# Substitutions in a nanobody against ribosomal protein uL23

The target was the bacterial large ribosomal subunit protein uL23.

Target sequence: MKDPRDIIKRPIITERTAGMMNDLKYVFEVDIRSNKVEVKKAIEAIFNVKVSNVNTLRVPAKPKRYGRHSGYTSEWKKAFVTLSKDSKPLEFFETV

Starting nanobody, numbered sequentially along the chain: EVQLVESGGGLVQAGGSLRLSCVASGITLGDNPLAWYRQPPGNERDWVATIFYDLRSYADSVKGRFTVSRDNAKNTLYLQMNSLEPEDTATYYCWDKSNDIWGQGTLVTVSS

Folding the sequences together gives this model.
């Protein structure tokens, strides 16, 4: 079985995605080659929660500037993970 | 040599608090998915809490009383246990899920 860390790269925490947590919806960067089933299994394995739905989309490369240089961001995959309504929520704490 | 070492266990009265530590050597914990498990005497090992980046999840039995955290500068995972009850008595283990490495455990005993 793939290491869940190979599937789930990091959570995406913004003001917008933080608001989704009230609806048991969480956003992650995932491996570009992963599918919905792999994402579901990885989240359940990591957090010991029950996932009801996963939607994914690809975020295309964007132009960006590195000081005096220019280039592009890498294409990456975003996953929207919805927990079952009877599942325990994930708790977010800012690290300060 | 790669290992995780738990500490901070001991005897405490009900209603008390303890802070467990899990120090890693030979690996960097980083933002890996990390977990605490506990094994009550004569029972199976039970999941307690997980931390991955800034997201945390807790077993229903400890929710609101226990807090998992980590300090990457010290390569250490913590479990703050408040409002302890006798049923919290167990050997507590830390687990790095990415490397599949367990600690040897630290005993927590909560007396009434």
């Amino acid at each position: 079985m793939k290491d869940p860390r190979d599937i789930i790269k990091r959570p995406i925490i913004t003001e917008r995605t933080a608001g989704m947590m009230n609806d048991l919806k969480y956003v992650f960067e995932v491996d570009i080659r992963s599918n919905k089933v792999e994402v579901k299994k990885a989240i359940e394995a990591i957090f010991n929660v029950k996932v009801s739905n996963v939607n994914t989309l690809r975020v295309p490369a964007k132009p960006k500037r590195y000081g005096r240089h220019s280039g592009y961001t890498s294409e990456w995959k975003k996953a929207f993970v919805t927990l079952s309504k009877d599942s325990k929520p994930l708790e977010f704490f800012e690290t300060v | 040599e790669v290992q995780l070492v738990e500490s901070g266990g001991g005897l405490v009265q009900a209603g008390g608090s303890l802070r467990l530590s899990c120090v890693a050597s030979g690996i960097t914990l980083g933002d890996n998915p990390l977990a605490w498990y506990r094994q009550p005497p004569g029972n199976e090992r039970d999941w307690v809490a997980t931390i991955f980046y800034d997201l945390r999840s807790y077993a229903d039995s400890v929710k609101g009383r226990f807090t998992v955290s980590r300090d990457n500068a010290k390569n250490t995972l913590y479990l703050q246990m408040n409002s302890l009850e006798p049923e919290d008595t167990a050997t507590y283990y830390c687990w790095d899920k990415s490397n599949d490495i367990w600690g040897q455990g630290t005993l927590v005993t909560v007396s009434s």

Nothing was tested at the bench: all structures and effects on binding are a model's predictions.

## Round 1: Arg56Gly + Ser57Arg

In the nanobody's CDR2 loop, Arg56 made a backbone-to-backbone hydrogen bond with target Glu91 and lay against target Phe93. Ser57 touched target Phe47 and hydrogen-bonded to its backbone.

The modelled interface deteriorated sharply, and no reliable pose emerged. Glycine may have loosened the loop, or arginine may have been too large for serine's place.

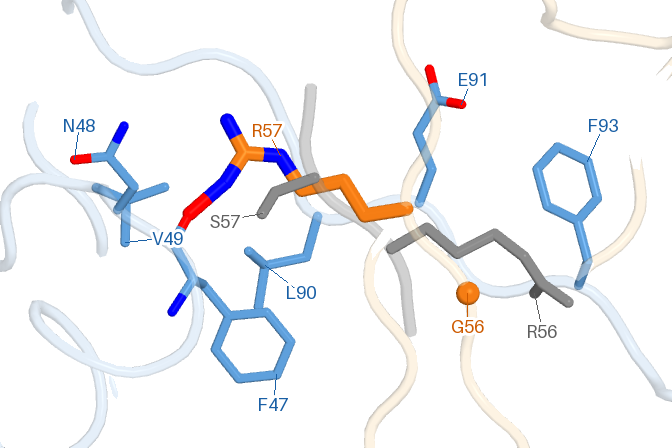
Arg56Gly + Ser57Arg near target Phe47, Glu91 and Phe93, with old side chains in gray, new ones in orange and target residues in blue. Dashes in these pictures mark polar contacts in a single prediction; a bond that most other predictions lack is treated as absent in the text.

## Round 2: Asp54Asn

Asp54, in CDR2, rested on target Phe92 and Phe93, paired backbones with Phe93 and hydrogen-bonded to target Thr95.

By the score, the variant was level with the starting design, which remained the current lead. The similarly shaped asparagine kept everything but the Thr95 bond, and binder Leu55 reached target Leu90. Neither the charge nor the lost bond seemed essential.

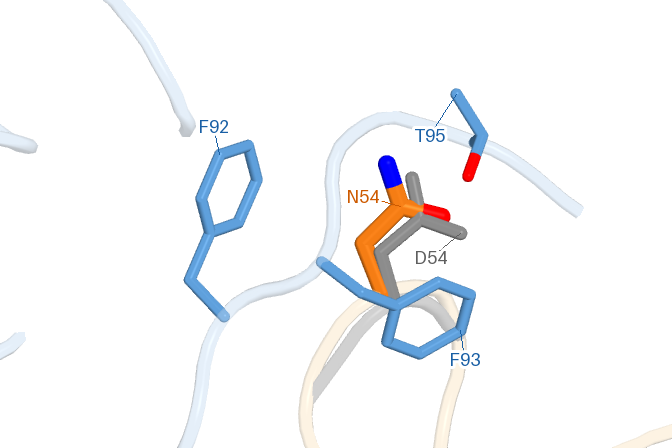
Asp54Asn beside target Phe92, Phe93 and Thr95.

## Round 3: Ser98Glu

Ser98, in CDR3, only grazed target Asp3 and Arg5.

The modelled interface was no better or worse. Glutamate sat near the like charge of target Asp6, while binder Leu55 again met target Leu90. Any repulsion was apparently tolerable at this edge of the site.

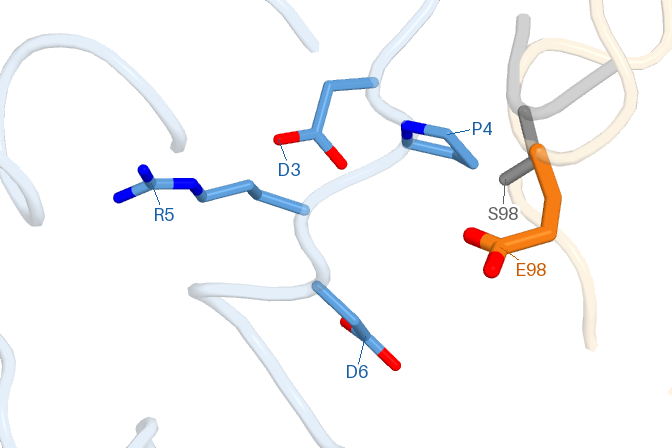
Ser98Glu with target Asp3, Arg5 and Asp6.

## Round 4: Tyr53Phe

Tyr53, in CDR2, lay against target Arg10 and Pro11 and hydrogen-bonded to the backbone of target Lys9.

In silico, the variant matched the current lead and was not kept. Phenylalanine lost the hydrogen bond but retained the packing, suggesting that the ring mattered more than the hydroxyl.

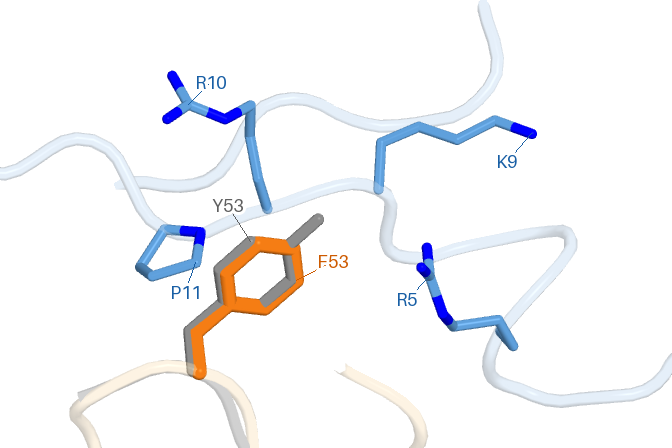
Tyr53Phe next to target Lys9, Arg10 and Pro11.

## Round 5: Ser57Glu

This time Ser57, with its hydrogen bond and packing at target Phe47, was changed alone.

The variant was far inferior by the score and could not be placed with confidence. A longer, charged side chain probably did not fit where serine tucked against the target, which may also account for round 1.

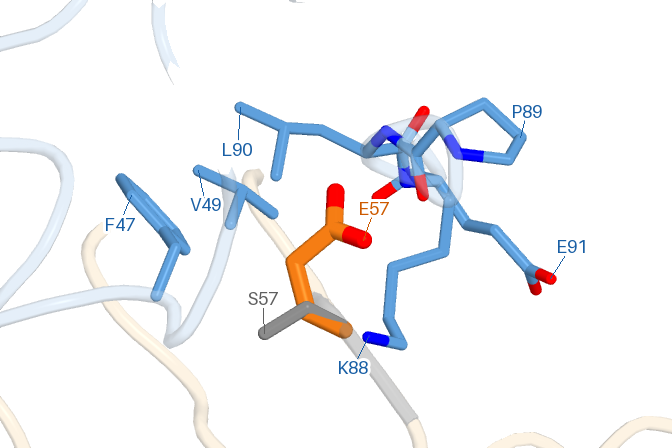
Ser57Glu overlaid on the earlier design's pose, near target Phe47, Lys88 and Glu91.

## Round 6: Tyr53Trp

A larger ring replaced Tyr53, which touched target Lys9, Arg10 and Pro11.

The modelled interface held steady, and the current lead stayed in place. Tryptophan preserved both the packing and the bond to the Lys9 backbone, so there appeared to be room for extra bulk but no reward for it.

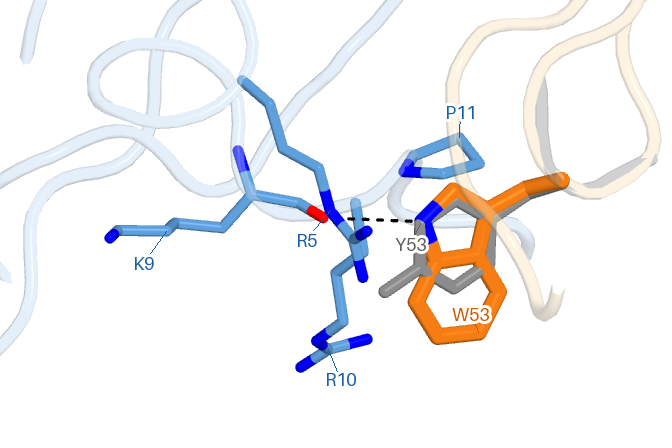
Tyr53Trp alongside target Lys9, Arg10 and Pro11.

## Round 7: Asn32Lys

Asn32, in CDR1, hydrogen-bonded to target Arg5.

The score did not separate this variant from the current lead. Lysine found no lasting partner, as might be expected near a positive arginine, and binder Leu55 picked up target Leu90. The Asn32 bond looked dispensable.

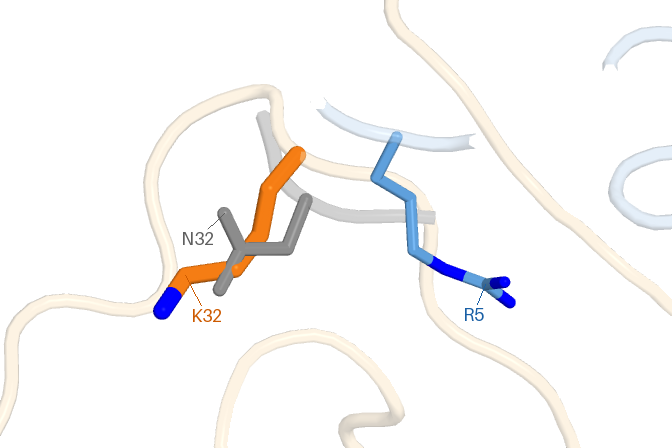
Asn32Lys and target Arg5.

## Round 8: Asp54Asn + Lys97Gln

Asp54 contacted target Phe92, Phe93 and Thr95. Lys97, in CDR3, hydrogen-bonded to the backbones of Ala45 and Ile46 in a target helix.

The pair outperformed the starting design in silico and became the current lead. Asn54 traded the Thr95 bond for another to the Phe93 backbone, Gln97 settled against Ile46, and binder Leu55 touched target Leu90. Since Asp54Asn alone had been neutral, the gain probably came from Lys97Gln or from the combination. An uncharged side chain may be easier to bury beside isoleucine.

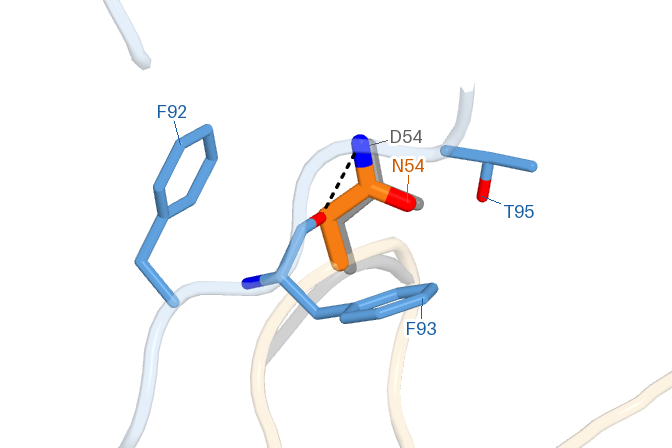
Asp54Asn, from the paired substitution, with target Phe92, Phe93 and Thr95.

## Round 9: Gln97Met

The newly introduced Gln97 rested on target Ile46.

The modelled interface improved, making this variant the current lead. Methionine touched the same residue, so the contacts alone did not explain the gain. Plausibly, a flexible nonpolar side chain suited isoleucine better than an amide, which must shed water to pack.

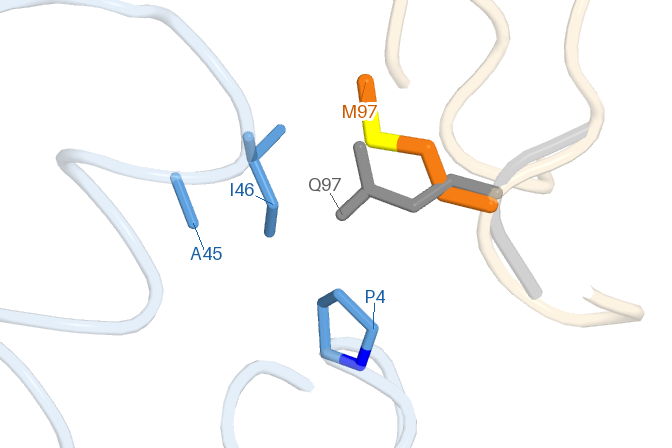
Gln97Met near target Pro4, Ala45 and Ile46.

## Round 10: Tyr53Leu

In the current lead, Tyr53 leaned on target Arg10 and Pro11, without its earlier bond to target Lys9.

Leucine was inferior by the score. It reached the same residues, but binder Asn54 stopped packing against target Phe93. A branched side chain may cover arginine and proline less well than a flat ring does.

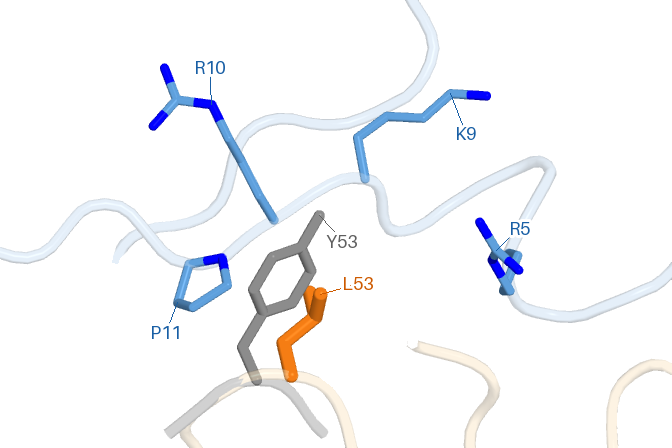
Tyr53Leu beside target Arg10 and Pro11.

## Round 11: Tyr53Phe

The substitution from round 4 returned, now alongside binder Asn54 and Met97, with Tyr53 still lying on target Arg10 and Pro11.

This variant was superior by the score and took over as the current lead. Phe53 kept those contacts and added target Arg5. With the Lys9 bond already absent, removing the hydroxyl may have cost nothing and let the ring settle differently. A substitution that is neutral in one background can help in another.

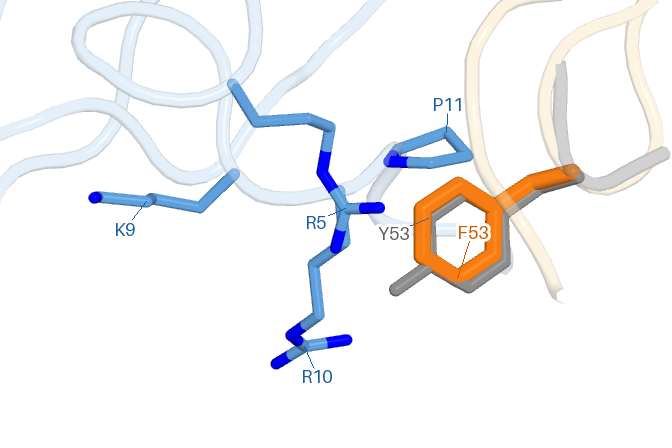
Tyr53Phe with target Arg5, Arg10 and Pro11.

## Round 12: Phe53Glu + Arg56Asn

Phe53 touched target Arg5, Arg10 and Pro11, while Arg56 paired backbones with target Glu91 and lay on target Phe93.

The variant underperformed badly in silico. Glu53 kept only Pro11, forming no salt bridge with either arginine, and Asn56 kept only the backbone bond. Binder Phe52 shifted from target Arg5 toward Arg10 and Pro11, and binder Pro33 left target Ile46. Lost packing was a likely cause, though either substitution could have been responsible.

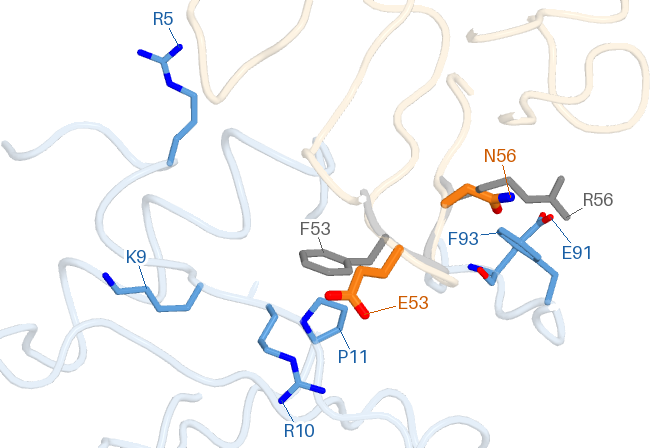
Phe53Glu + Arg56Asn among target Arg5, Arg10, Pro11, Glu91 and Phe93.

## Round 13: Asn32Phe + Ile51Gln

Asn32 now only brushed target Arg5, and Ile51, in CDR2, packed against target Phe93.

The modelled interface deteriorated greatly. Phe32 lay on Arg5, but binder Pro33 and Phe52 lost that residue, and binder Thr50 lost its packing on target Phe47. Gln51 left Phe93 and scarcely reached target Val96, which binder Arg70 now touched. The new ring may have displaced its neighbours, or the polar glutamine may have unsettled CDR2.

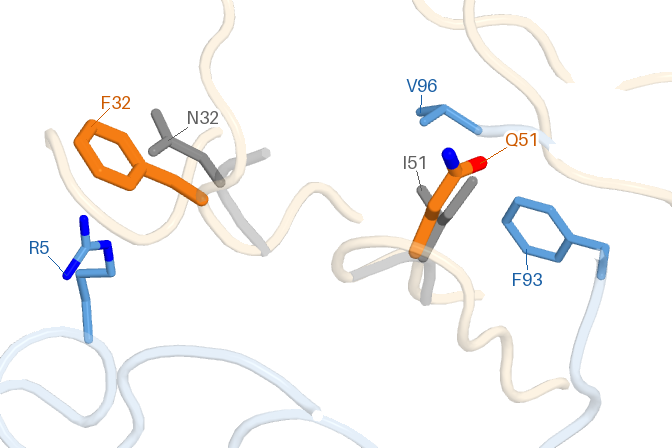
Asn32Phe + Ile51Gln with target Arg5, Phe93 and Val96.

## Round 14: Arg56Asn + Ser98Asn

Arg56 held target Glu91 and Phe93, and Ser98 by now hydrogen-bonded to target Asp3.

By the score, this pair was far inferior to the current lead. Asn56 retained arginine's contacts, while Asn98 switched to packing and a backbone hydrogen bond with target Arg5. Binder Leu55 lost target Leu90, and binder Met97 lost target Pro4. These modest changes did not readily explain so large a drop.

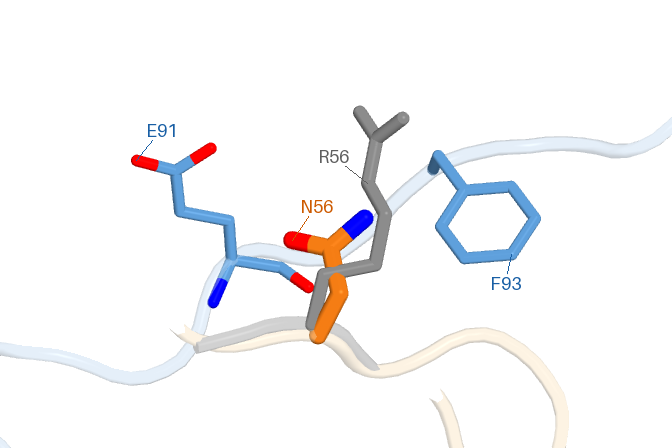
Arg56Asn, from the paired substitution, beside target Glu91 and Phe93.

## Round 15: Ser57Gly + Ser98Phe

Both serines made hydrogen bonds, Ser57 to the backbone of target Phe47 and Ser98 to target Asp3.

In silico, the variant underperformed by a wide margin. Gly57 made only faint contact with target Phe47 and Leu90, and Phe98 lay against target Arg5. Binder Pro33 and Phe52 both lost target Ile46, and Phe52 also lost Arg5. Removing the Ser57 hydroxyl may have released an anchor, although the added ring could also have shifted the binder.

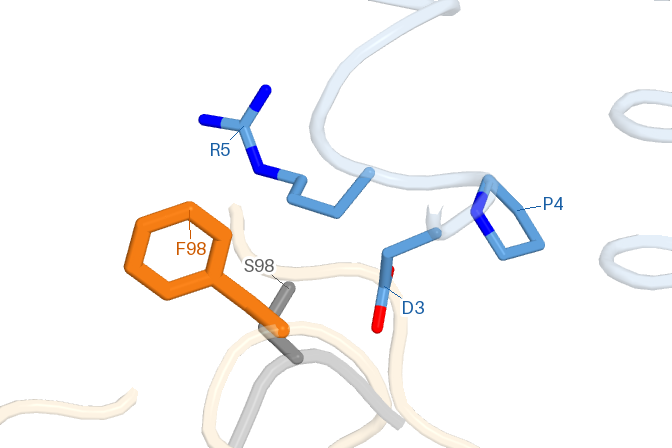
Ser98Phe, from the paired substitution, near target Asp3, Pro4 and Arg5.

## Round 16: Ile51Leu + Phe53Gln

Ile51 touched target Phe93, and Phe53 spanned target Arg5, Arg10 and Pro11.

A steep deterioration of the modelled interface followed. Leu51 kept Phe93, but Gln53 held only Pro11. Binder Phe52 again slid from Arg5 toward Arg10 and Pro11, and binder Pro33 lost target Arg5 and Ile46. A new salt bridge from binder Asp100 to Arg5 did not compensate. The resemblance to round 12 hinted at the missing ring, without clearing Ile51Leu.

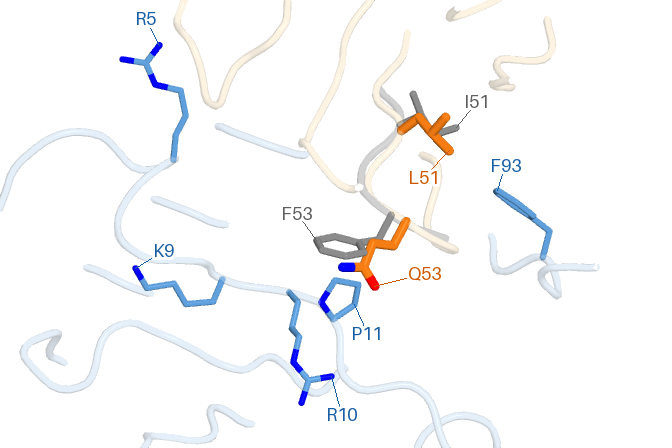
Ile51Leu + Phe53Gln with target Arg5, Arg10, Pro11 and Phe93.

## Round 17: Thr50Asp + Phe52Leu

In CDR2, Thr50 packed against target Ile46 and Phe47 and hydrogen-bonded to the Ile46 backbone. Phe52 nestled among target Arg5, Ile8, Ile46 and Phe47.

The variant was markedly inferior by the score, with no trustworthy pose. Aspartate may have brought a charge onto a nonpolar surface, leucine may have underfilled the ring's space, or both.

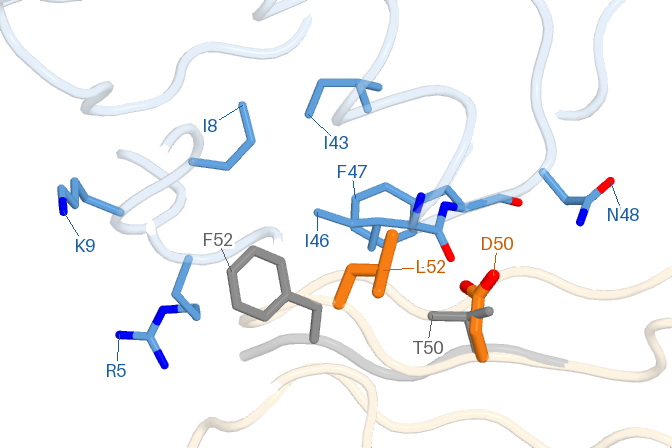
Thr50Asp + Phe52Leu laid onto the earlier design's pose, by target Ile8, Ile46 and Phe47.

## Round 18: Phe52Glu

Here Phe52, the ring against target Arg5, Ile8, Ile46 and Phe47, was replaced alone.

Glutamate underperformed severely in silico, leaving the binder's placement uncertain. Despite the nearby arginine, this patch is mostly hydrophobic and probably could not accommodate a buried carboxylate.

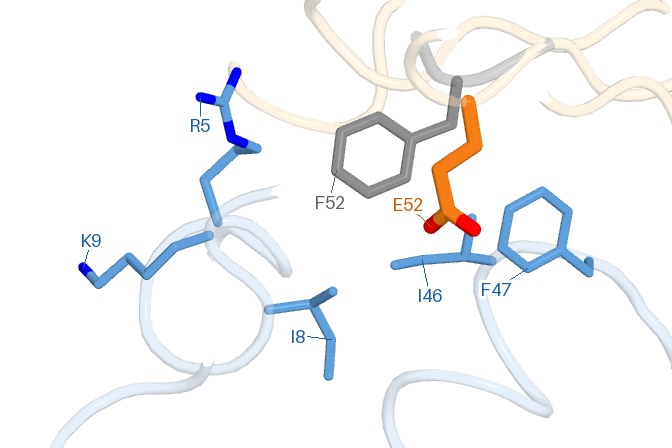
Phe52Glu superimposed on the earlier design's pose, with target Arg5, Ile8, Ile46 and Phe47.

## Round 19: Leu55Pro

Leu55, in CDR2, sat in a hydrophobic pocket formed by target Pro11, Phe28, Phe47, Leu90 and Phe92.

The modelled interface deteriorated drastically, and no convincing pose was found. Proline likely filled too little of the pocket, and its rigid ring may have distorted the backbone between binder Asn54 and Arg56, which both bonded to the target's main chain.

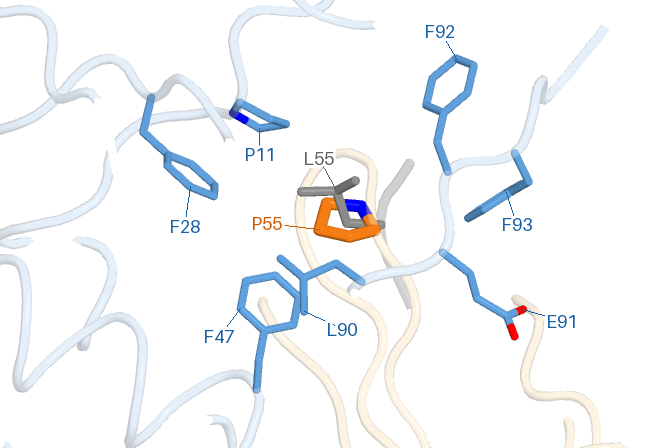
Leu55Pro placed on the earlier design's pose, amid target Pro11, Phe28, Phe47, Leu90 and Phe92.

## The final design

The best design was the current lead from round 11, carrying Tyr53Phe + Asp54Asn + Lys97Met. It was far superior to the starting nanobody by the score, and its interface was predicted with confidence.

Final sequence: EVQLVESGGGLVQAGGSLRLSCVASGITLGDNPLAWYRQPPGNERDWVATIFFNLRSYADSVKGRFTVSRDNAKNTLYLQMNSLEPEDTATYYCWDMSNDIWGQGTLVTVSS

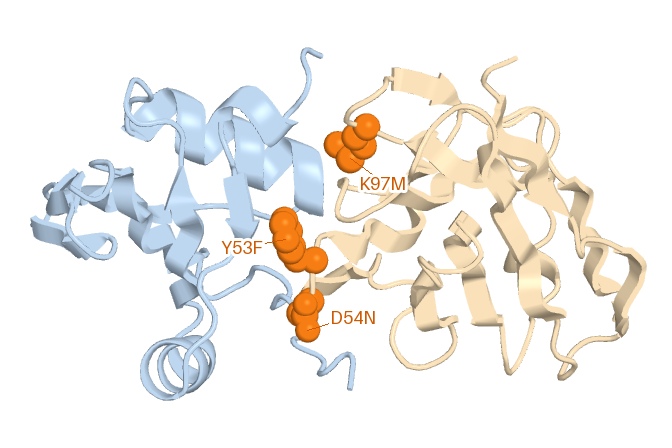
The whole final complex, with the target in pale blue, the binder in pale orange and side chains that differ from the start as orange spheres.

## What uL23 wants from a binder

The predictions favor an interface carried by CDR2, with large hydrophobic side chains at its centre: binder Phe52 against target Ile8, Ile46 and Phe47, and binder Leu55 in the pocket lined by target Phe28, Phe47 and Phe92. Binder position 53 did best with an aromatic ring over target Arg10 and Pro11, ultimately phenylalanine. Binder position 97 preferred an uncharged side chain beside target Ile46, with methionine the best of those tried.

Around this core, the models favor keeping hydrogen bonds to the target's backbone: the small binder residues Thr50 and Ser57 to Ile46 and Phe47, and binder Asn54 and Arg56 to Phe93 and Glu91. The evidence for binder Thr50, Ile51 and Arg56 is weaker, because they were only changed in pairs. Framework Trp47 also touched the target but was never varied.

The predictions argue against glutamate at binder positions 52 and 57, proline at 55 and giving up the ring at 53. New contacts with target Arg5 from binder positions 32, 98 or 100 appeared only in designs that fared much worse, so they are no reason to sacrifice packing at the core.